Side-chain replacements in a minibinder for a Microvirga DUF6894 protein

The target was a DUF6894 domain-containing protein from Microvirga, and the sequence used may represent one domain of it: MRCYFNLVNGSEKIPDPDGIEVRDLKQAYAQALKAIEELREEDDASEGDWSNWSLEVTDSTGSVLFHINLGNSLH

Its binding site took in strand residues F5, N6, L7, I14, I20 and L55, and a helix face bearing A35, E38, L39 and E42. Two loops completed the site, one running from P15 to G19 and including D16 and D18, the other holding D43, E47, G48, D49, W50 and W53.

The starting binder was a helical miniprotein of 78 residues: SKKKERAIRATEELIREVEEVLELRDDPSLRMYLRHLRSQLRRLKSGEFSARSNEPAFLFIKRIFRRFKARVMAELNQ

All structures and binding effects here were predicted, and none of the binders was made or assayed. In the starting model, binder helix 3 supplied most of the interface. Its P56, A57 and L59 lay against the target's tryptophan loop, F60 and I61 met the strands, and R63, R66 and R67 paired with target E38, E42 and D18, respectively. From helix 2, M32 and Y33 reached the target around P15. Each variant was compared with the baseline, meaning the best design up to that point.

R63W, in binder helix 3, was predicted to bind far better than the starting design. The arginine had rested against target E38 and formed a salt bridge with it. Tryptophan kept a hydrogen bond to E38 while its ring settled against target F5, A35 and L39. Nearby, binder K62 gained a salt bridge with target E42 and binder R67 reached target I20, although binder F60 lost touch with target L39. The indole probably suited this spot because it could cover a nonpolar patch and still donate a hydrogen bond to the acid beside it. R63W became part of the baseline.

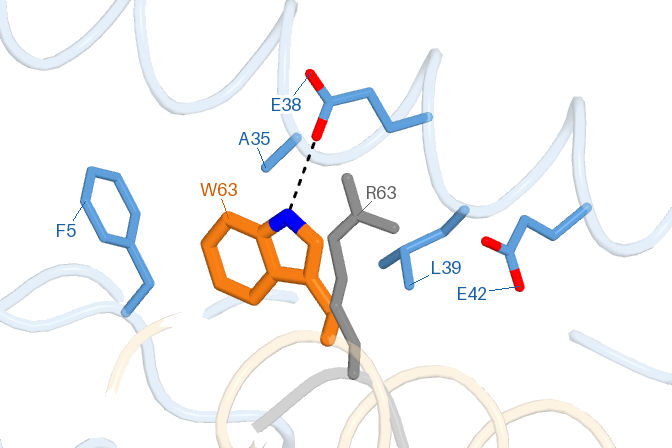
R63W, with the old binder side chain in gray, the new one in orange, and target F5, A35, E38, L39 and E42 in blue. Here and below, any dashes link polar atoms that lie close in one sampled model; the description keeps to bonds found in a majority of the models.

L59M, one turn earlier on the same helix, came out behind in the prediction. Leucine had touched target E42, D43 and W50, whereas methionine retained only W50. The branched side chain seemed to fill the space between the target's helix and loop better than a slender, flexible one. Changes elsewhere were mixed, including a salt bridge from binder K3 to target E47 and a close approach of like charges, binder R71 and target R2. The baseline kept L59.

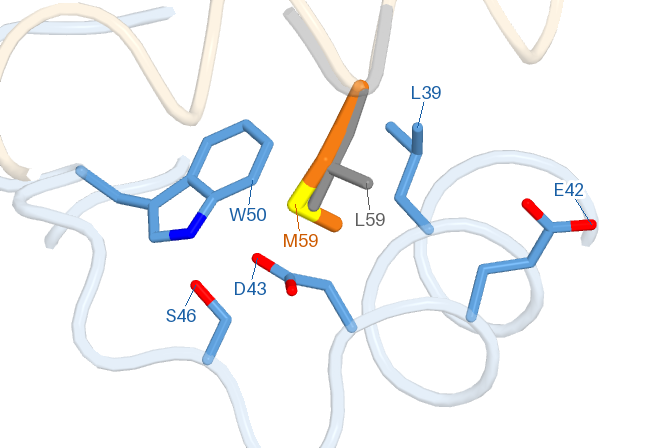
L59M on the binder, with target L39, E42, D43, S46 and W50.

With F60K in helix 3, the binder was far less likely to bind, by the model. Phenylalanine had lain against N6, L7 and I14 on the target's strands. The lysine variant could not be placed reliably on the target, so it offered no new contacts to interpret. A likely explanation was the cost of pushing a charged amine into a largely nonpolar site while removing the ring that had covered it. The replacement was dropped.

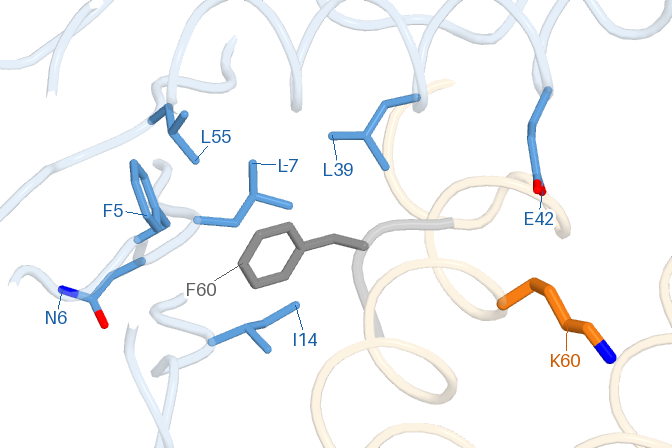
F60K laid onto the baseline's pose, among target residues including F5, L7, I14 and L55.

M32Q, in helix 2, was predicted to diminish binding. Methionine had leaned on target P15. Glutamine preserved that contact and added a hydrogen bond to the backbone of target K13, while binder Y33 picked up target I14. These contacts did not explain the decline. Possibly the amide gave up as much in leaving water as it recovered from the new bond, and made a poorer neighbor for the proline ring. M32 stayed.

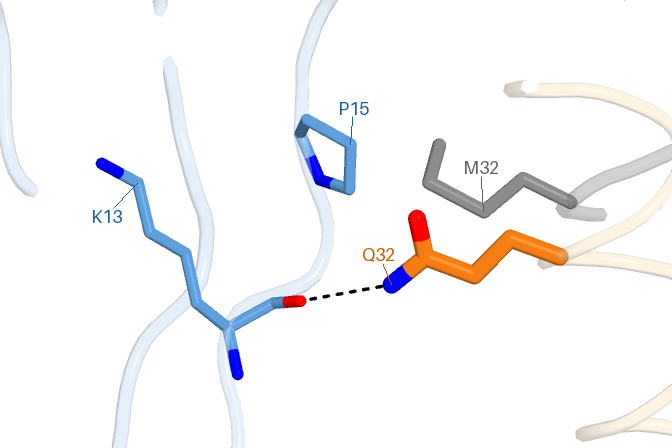
M32Q beside target K13 and P15.

The modelled interface deteriorated with A57Q in helix 3. Alanine had touched target W53, and the longer glutamine reached both W53 and I14. Binder K3 also gained a salt bridge with target E47. However, the backbone hydrogen bond between binder R52 and target D49 disappeared, as did the contact of binder E55 with target G48. The extra bulk may have eased the start of helix 3 away from that loop. Alanine was retained.

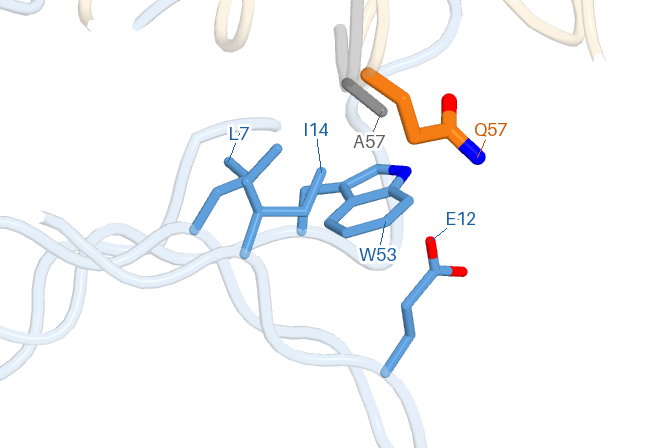
A57Q with target L7, E12, I14 and W53.

R67Y, farther along helix 3, was predicted to bind far worse. In the baseline, the arginine formed a salt bridge with target D16, donated a hydrogen bond to the backbone of G19 and rested against I20. The model found no dependable arrangement for the tyrosine variant. A rigid, neutral ring presumably could not reproduce the charge and reach that arginine brought to this acidic loop, and the baseline went unchanged.

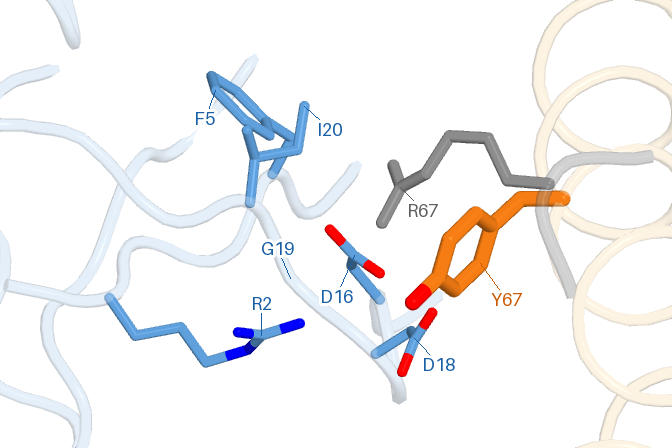
R67Y superimposed on the baseline's pose, near target residues including D16, D18, G19 and I20.

F60W came out behind the baseline in the prediction. Where phenylalanine had contacted target N6, L7 and I14, tryptophan spread across F5, L7, I14, A35, L39 and L55 and hydrogen-bonded to the F5 backbone. Binder W63, meanwhile, lost its contact with target L39. The two large rings may have competed for one patch, so that a broader footprint did not amount to a better fit. F60 remained in place.

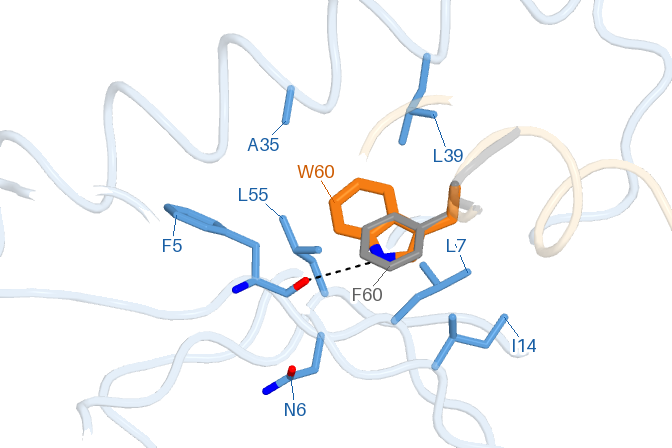
F60W amid target F5, N6, L7, I14, A35, L39 and L55.

F68T, toward the end of helix 3, was predicted to boost binding by a large margin. Phenylalanine had made no consistent contact with the target. Threonine formed a hydrogen bond with target D18, and neighboring binder R67 came to rest against target G19. A small hydroxyl-bearing side chain plausibly matched this acidic edge better than a bulky nonpolar ring with nothing to cover. The baseline now carried R63W/F68T.

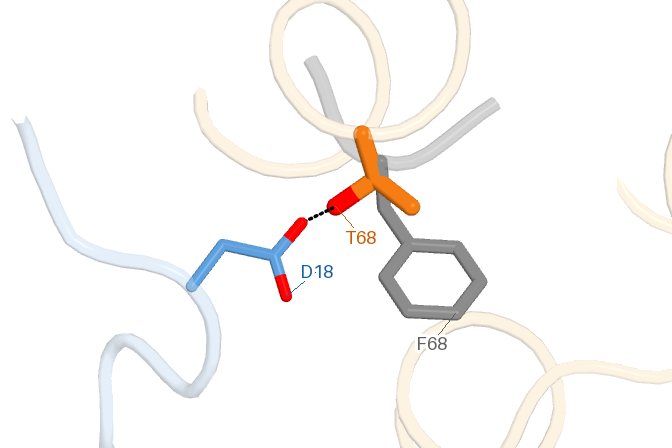
F68T next to target D18.

P56E, near the start of helix 3, left the binder less likely to bind, by the model. Proline had nestled against target W50 and W53. Glutamate kept both, added G48 and D49, and hydrogen-bonded to the D49 backbone. Despite some gains elsewhere, the hydrogen bonds from binder S29 to target D18 and from binder R52 to the target E47 backbone were lost, along with the contact of binder H36 with target I14. Another negative charge was probably unwelcome beside an already acidic loop. Proline was kept.

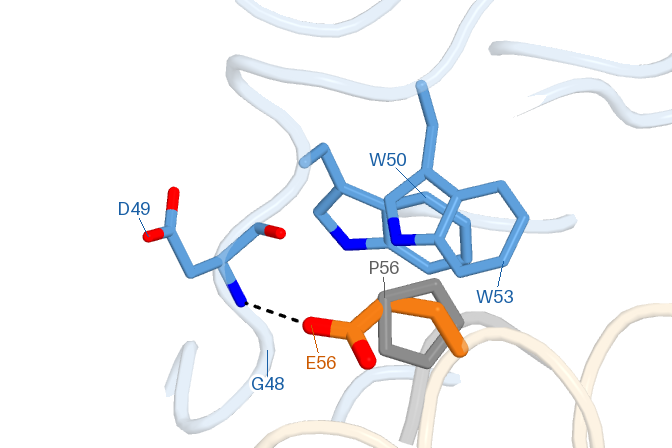
P56E at the target loop containing G48, D49, W50 and W53.

W63V was predicted to bind worse than the baseline. Valine touched target E38 and L39 but lacked the tryptophan's contacts with F5 and A35 and its hydrogen bond to E38. Binder S29 and R52 also lost hydrogen bonds to the target's loops. Nonpolar character alone thus appeared insufficient at position 63, where the indole's reach and polar NH probably both counted. The baseline held on to W63.

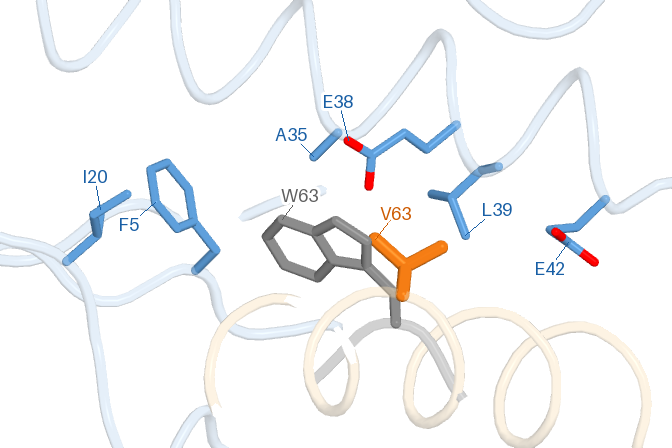
W63V facing target F5, I20, A35, E38, L39 and E42.

F60M came out about level with the baseline in the prediction. Methionine maintained the contacts with target L7 and I14 but not those that phenylalanine made in this baseline with F5 and N6. Binder A57 gained target I14, and binder R67 no longer rested against target G19. Together with the lysine and tryptophan results, this suggested that position 60 needed a moderately large nonpolar side chain, though not necessarily a ring. The replacement was not carried forward.

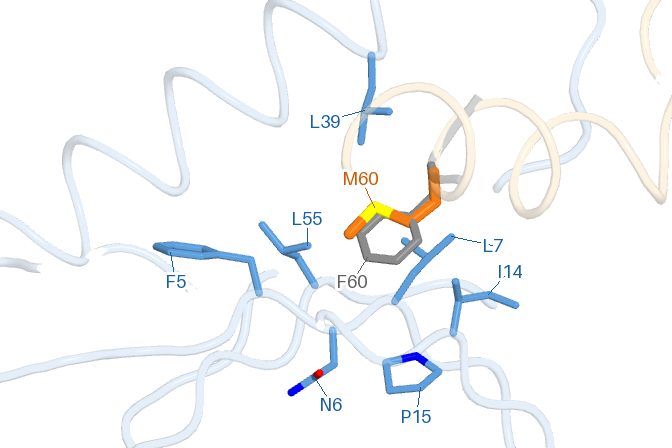
F60M with target residues including F5, N6, L7 and I14.

With P56A, the modelled interface deteriorated sharply. Alanine still touched target W50 but no longer reached W53. Binder F60 also lost target F5, and binder R67 lost its packing against target G19. Proline rings often stack well on aromatic faces, and a lone methyl group was probably too small to engage both tryptophans. The variant was set aside.

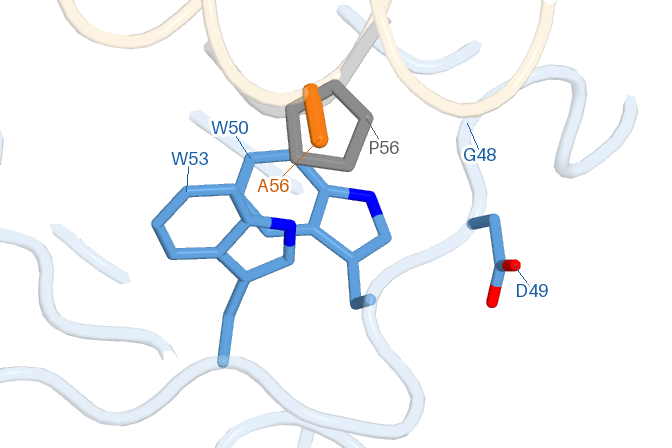
P56A alongside target G48, D49, W50 and W53.

I64L, in helix 3, was predicted to bind better. Both isomers lay against target D16, and the only other change was that binder F60 exchanged target F5 for L55. The contacts gave no clear reason for the gain. Leucine favors helices more than the beta-branched isoleucine does, and its shape may have let neighboring side chains settle differently. The baseline became R63W/I64L/F68T.

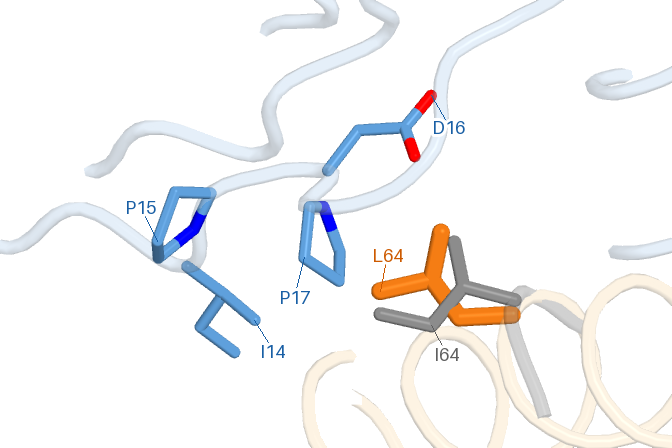
I64L near target I14, P15, D16 and P17.

R67M was predicted to diminish binding. Methionine preserved the contact with target I20 but gave up the salt bridge with D16 and the hydrogen bond to the G19 backbone. It apparently stood in for the arginine's nonpolar stem only. As with tyrosine, the result pointed to the value of the charged guanidinium tip, and R67 stayed.

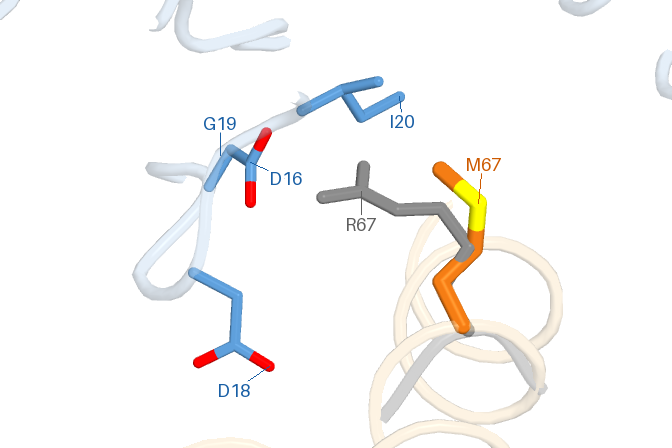
R67M with target D16, D18, G19 and I20.

L64K fell far behind in the prediction. Lysine lay against target D16, as leucine had, and added a salt bridge with it. Yet binder R67 lost both its own bridge to target D16 and its hydrogen bond to target G19. Binder W63 also lost target F5, and binder D27 came close to the like-charged target D18. The lysine seemed to take over the arginine's partner, disturbing more than it contributed. Leucine was retained.

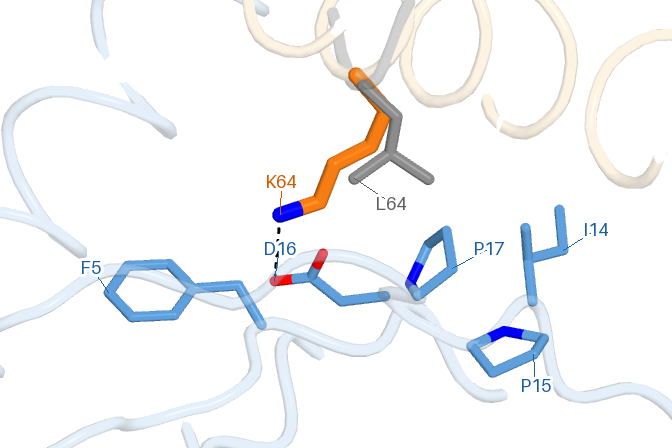
L64K among target F5, I14, P15, D16 and P17.

P56N was predicted to bind worse. Asparagine kept the proline's contacts with target W50 and W53 and hydrogen-bonded to the D49 backbone. Binder R52, however, lost its own backbone bond to target D49 and its contact with target G48, and binder M32 parted from target P15. Since a neutral residue also fell short here, charge was unlikely to be the whole explanation for P56E, and proline's rigid, nonpolar ring probably mattered. The baseline did not change.

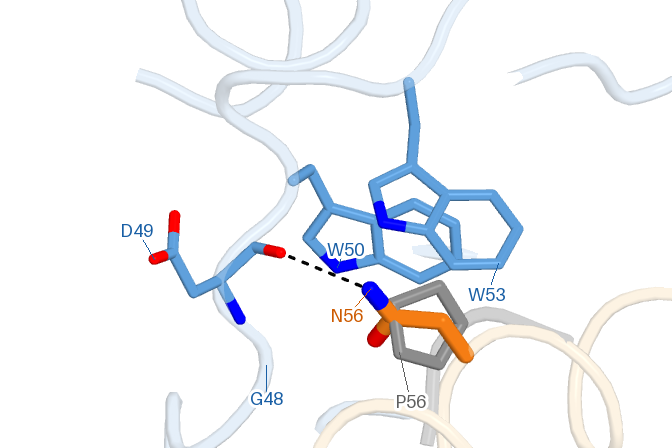
P56N beside target G48, D49, W50 and W53.

The best design of the series was R63W/I64L/F68T, which had a confidently modelled interface and was predicted to bind far better than the start. Its sequence was: SKKKERAIRATEELIREVEEVLELRDDPSLRMYLRHLRSQLRRLKSGEFSARSNEPAFLFIKWLFRRTKARVMAELNQ

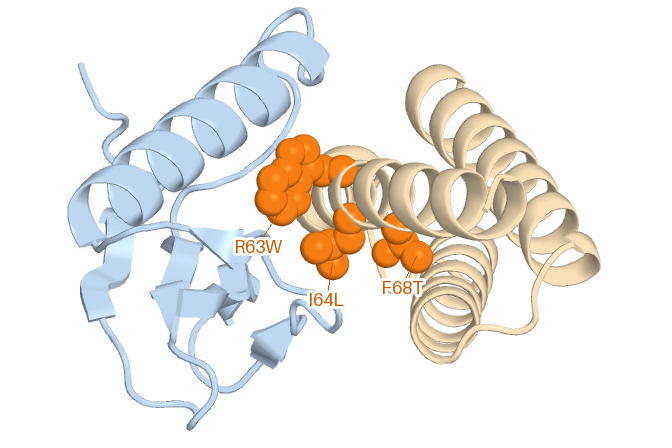
The whole final complex, with the target in pale blue, the binder in pale orange, and binder side chains W63, L64 and T68 as orange spheres.

Overall, the predictions favored a binder whose helix 3 presented a nonpolar center with polar partners for the surrounding acids. At the center, they preferred tryptophan at 63, covering target F5, A35 and L39 while bonding to E38, and phenylalanine or methionine at 60 against target L7 and I14. At the target's tryptophan loop, they favored proline at 56, a small alanine at 57 and leucine at 59. Along the other loop, they preferred leucine at 64, arginine at 67 for target D16 and G19, and threonine at 68 for target D18, supported from helix 2 by methionine at 32 on target P15.

The predictions disfavored lysine at 60 or 64, extra bulk at 57 or 60, a small side chain at 63, and each tested departure from binder P56 or R67. An added hydrogen bond or salt bridge was no assurance of better modelled binding, particularly when a neighboring residue lost its own bond to the same partner.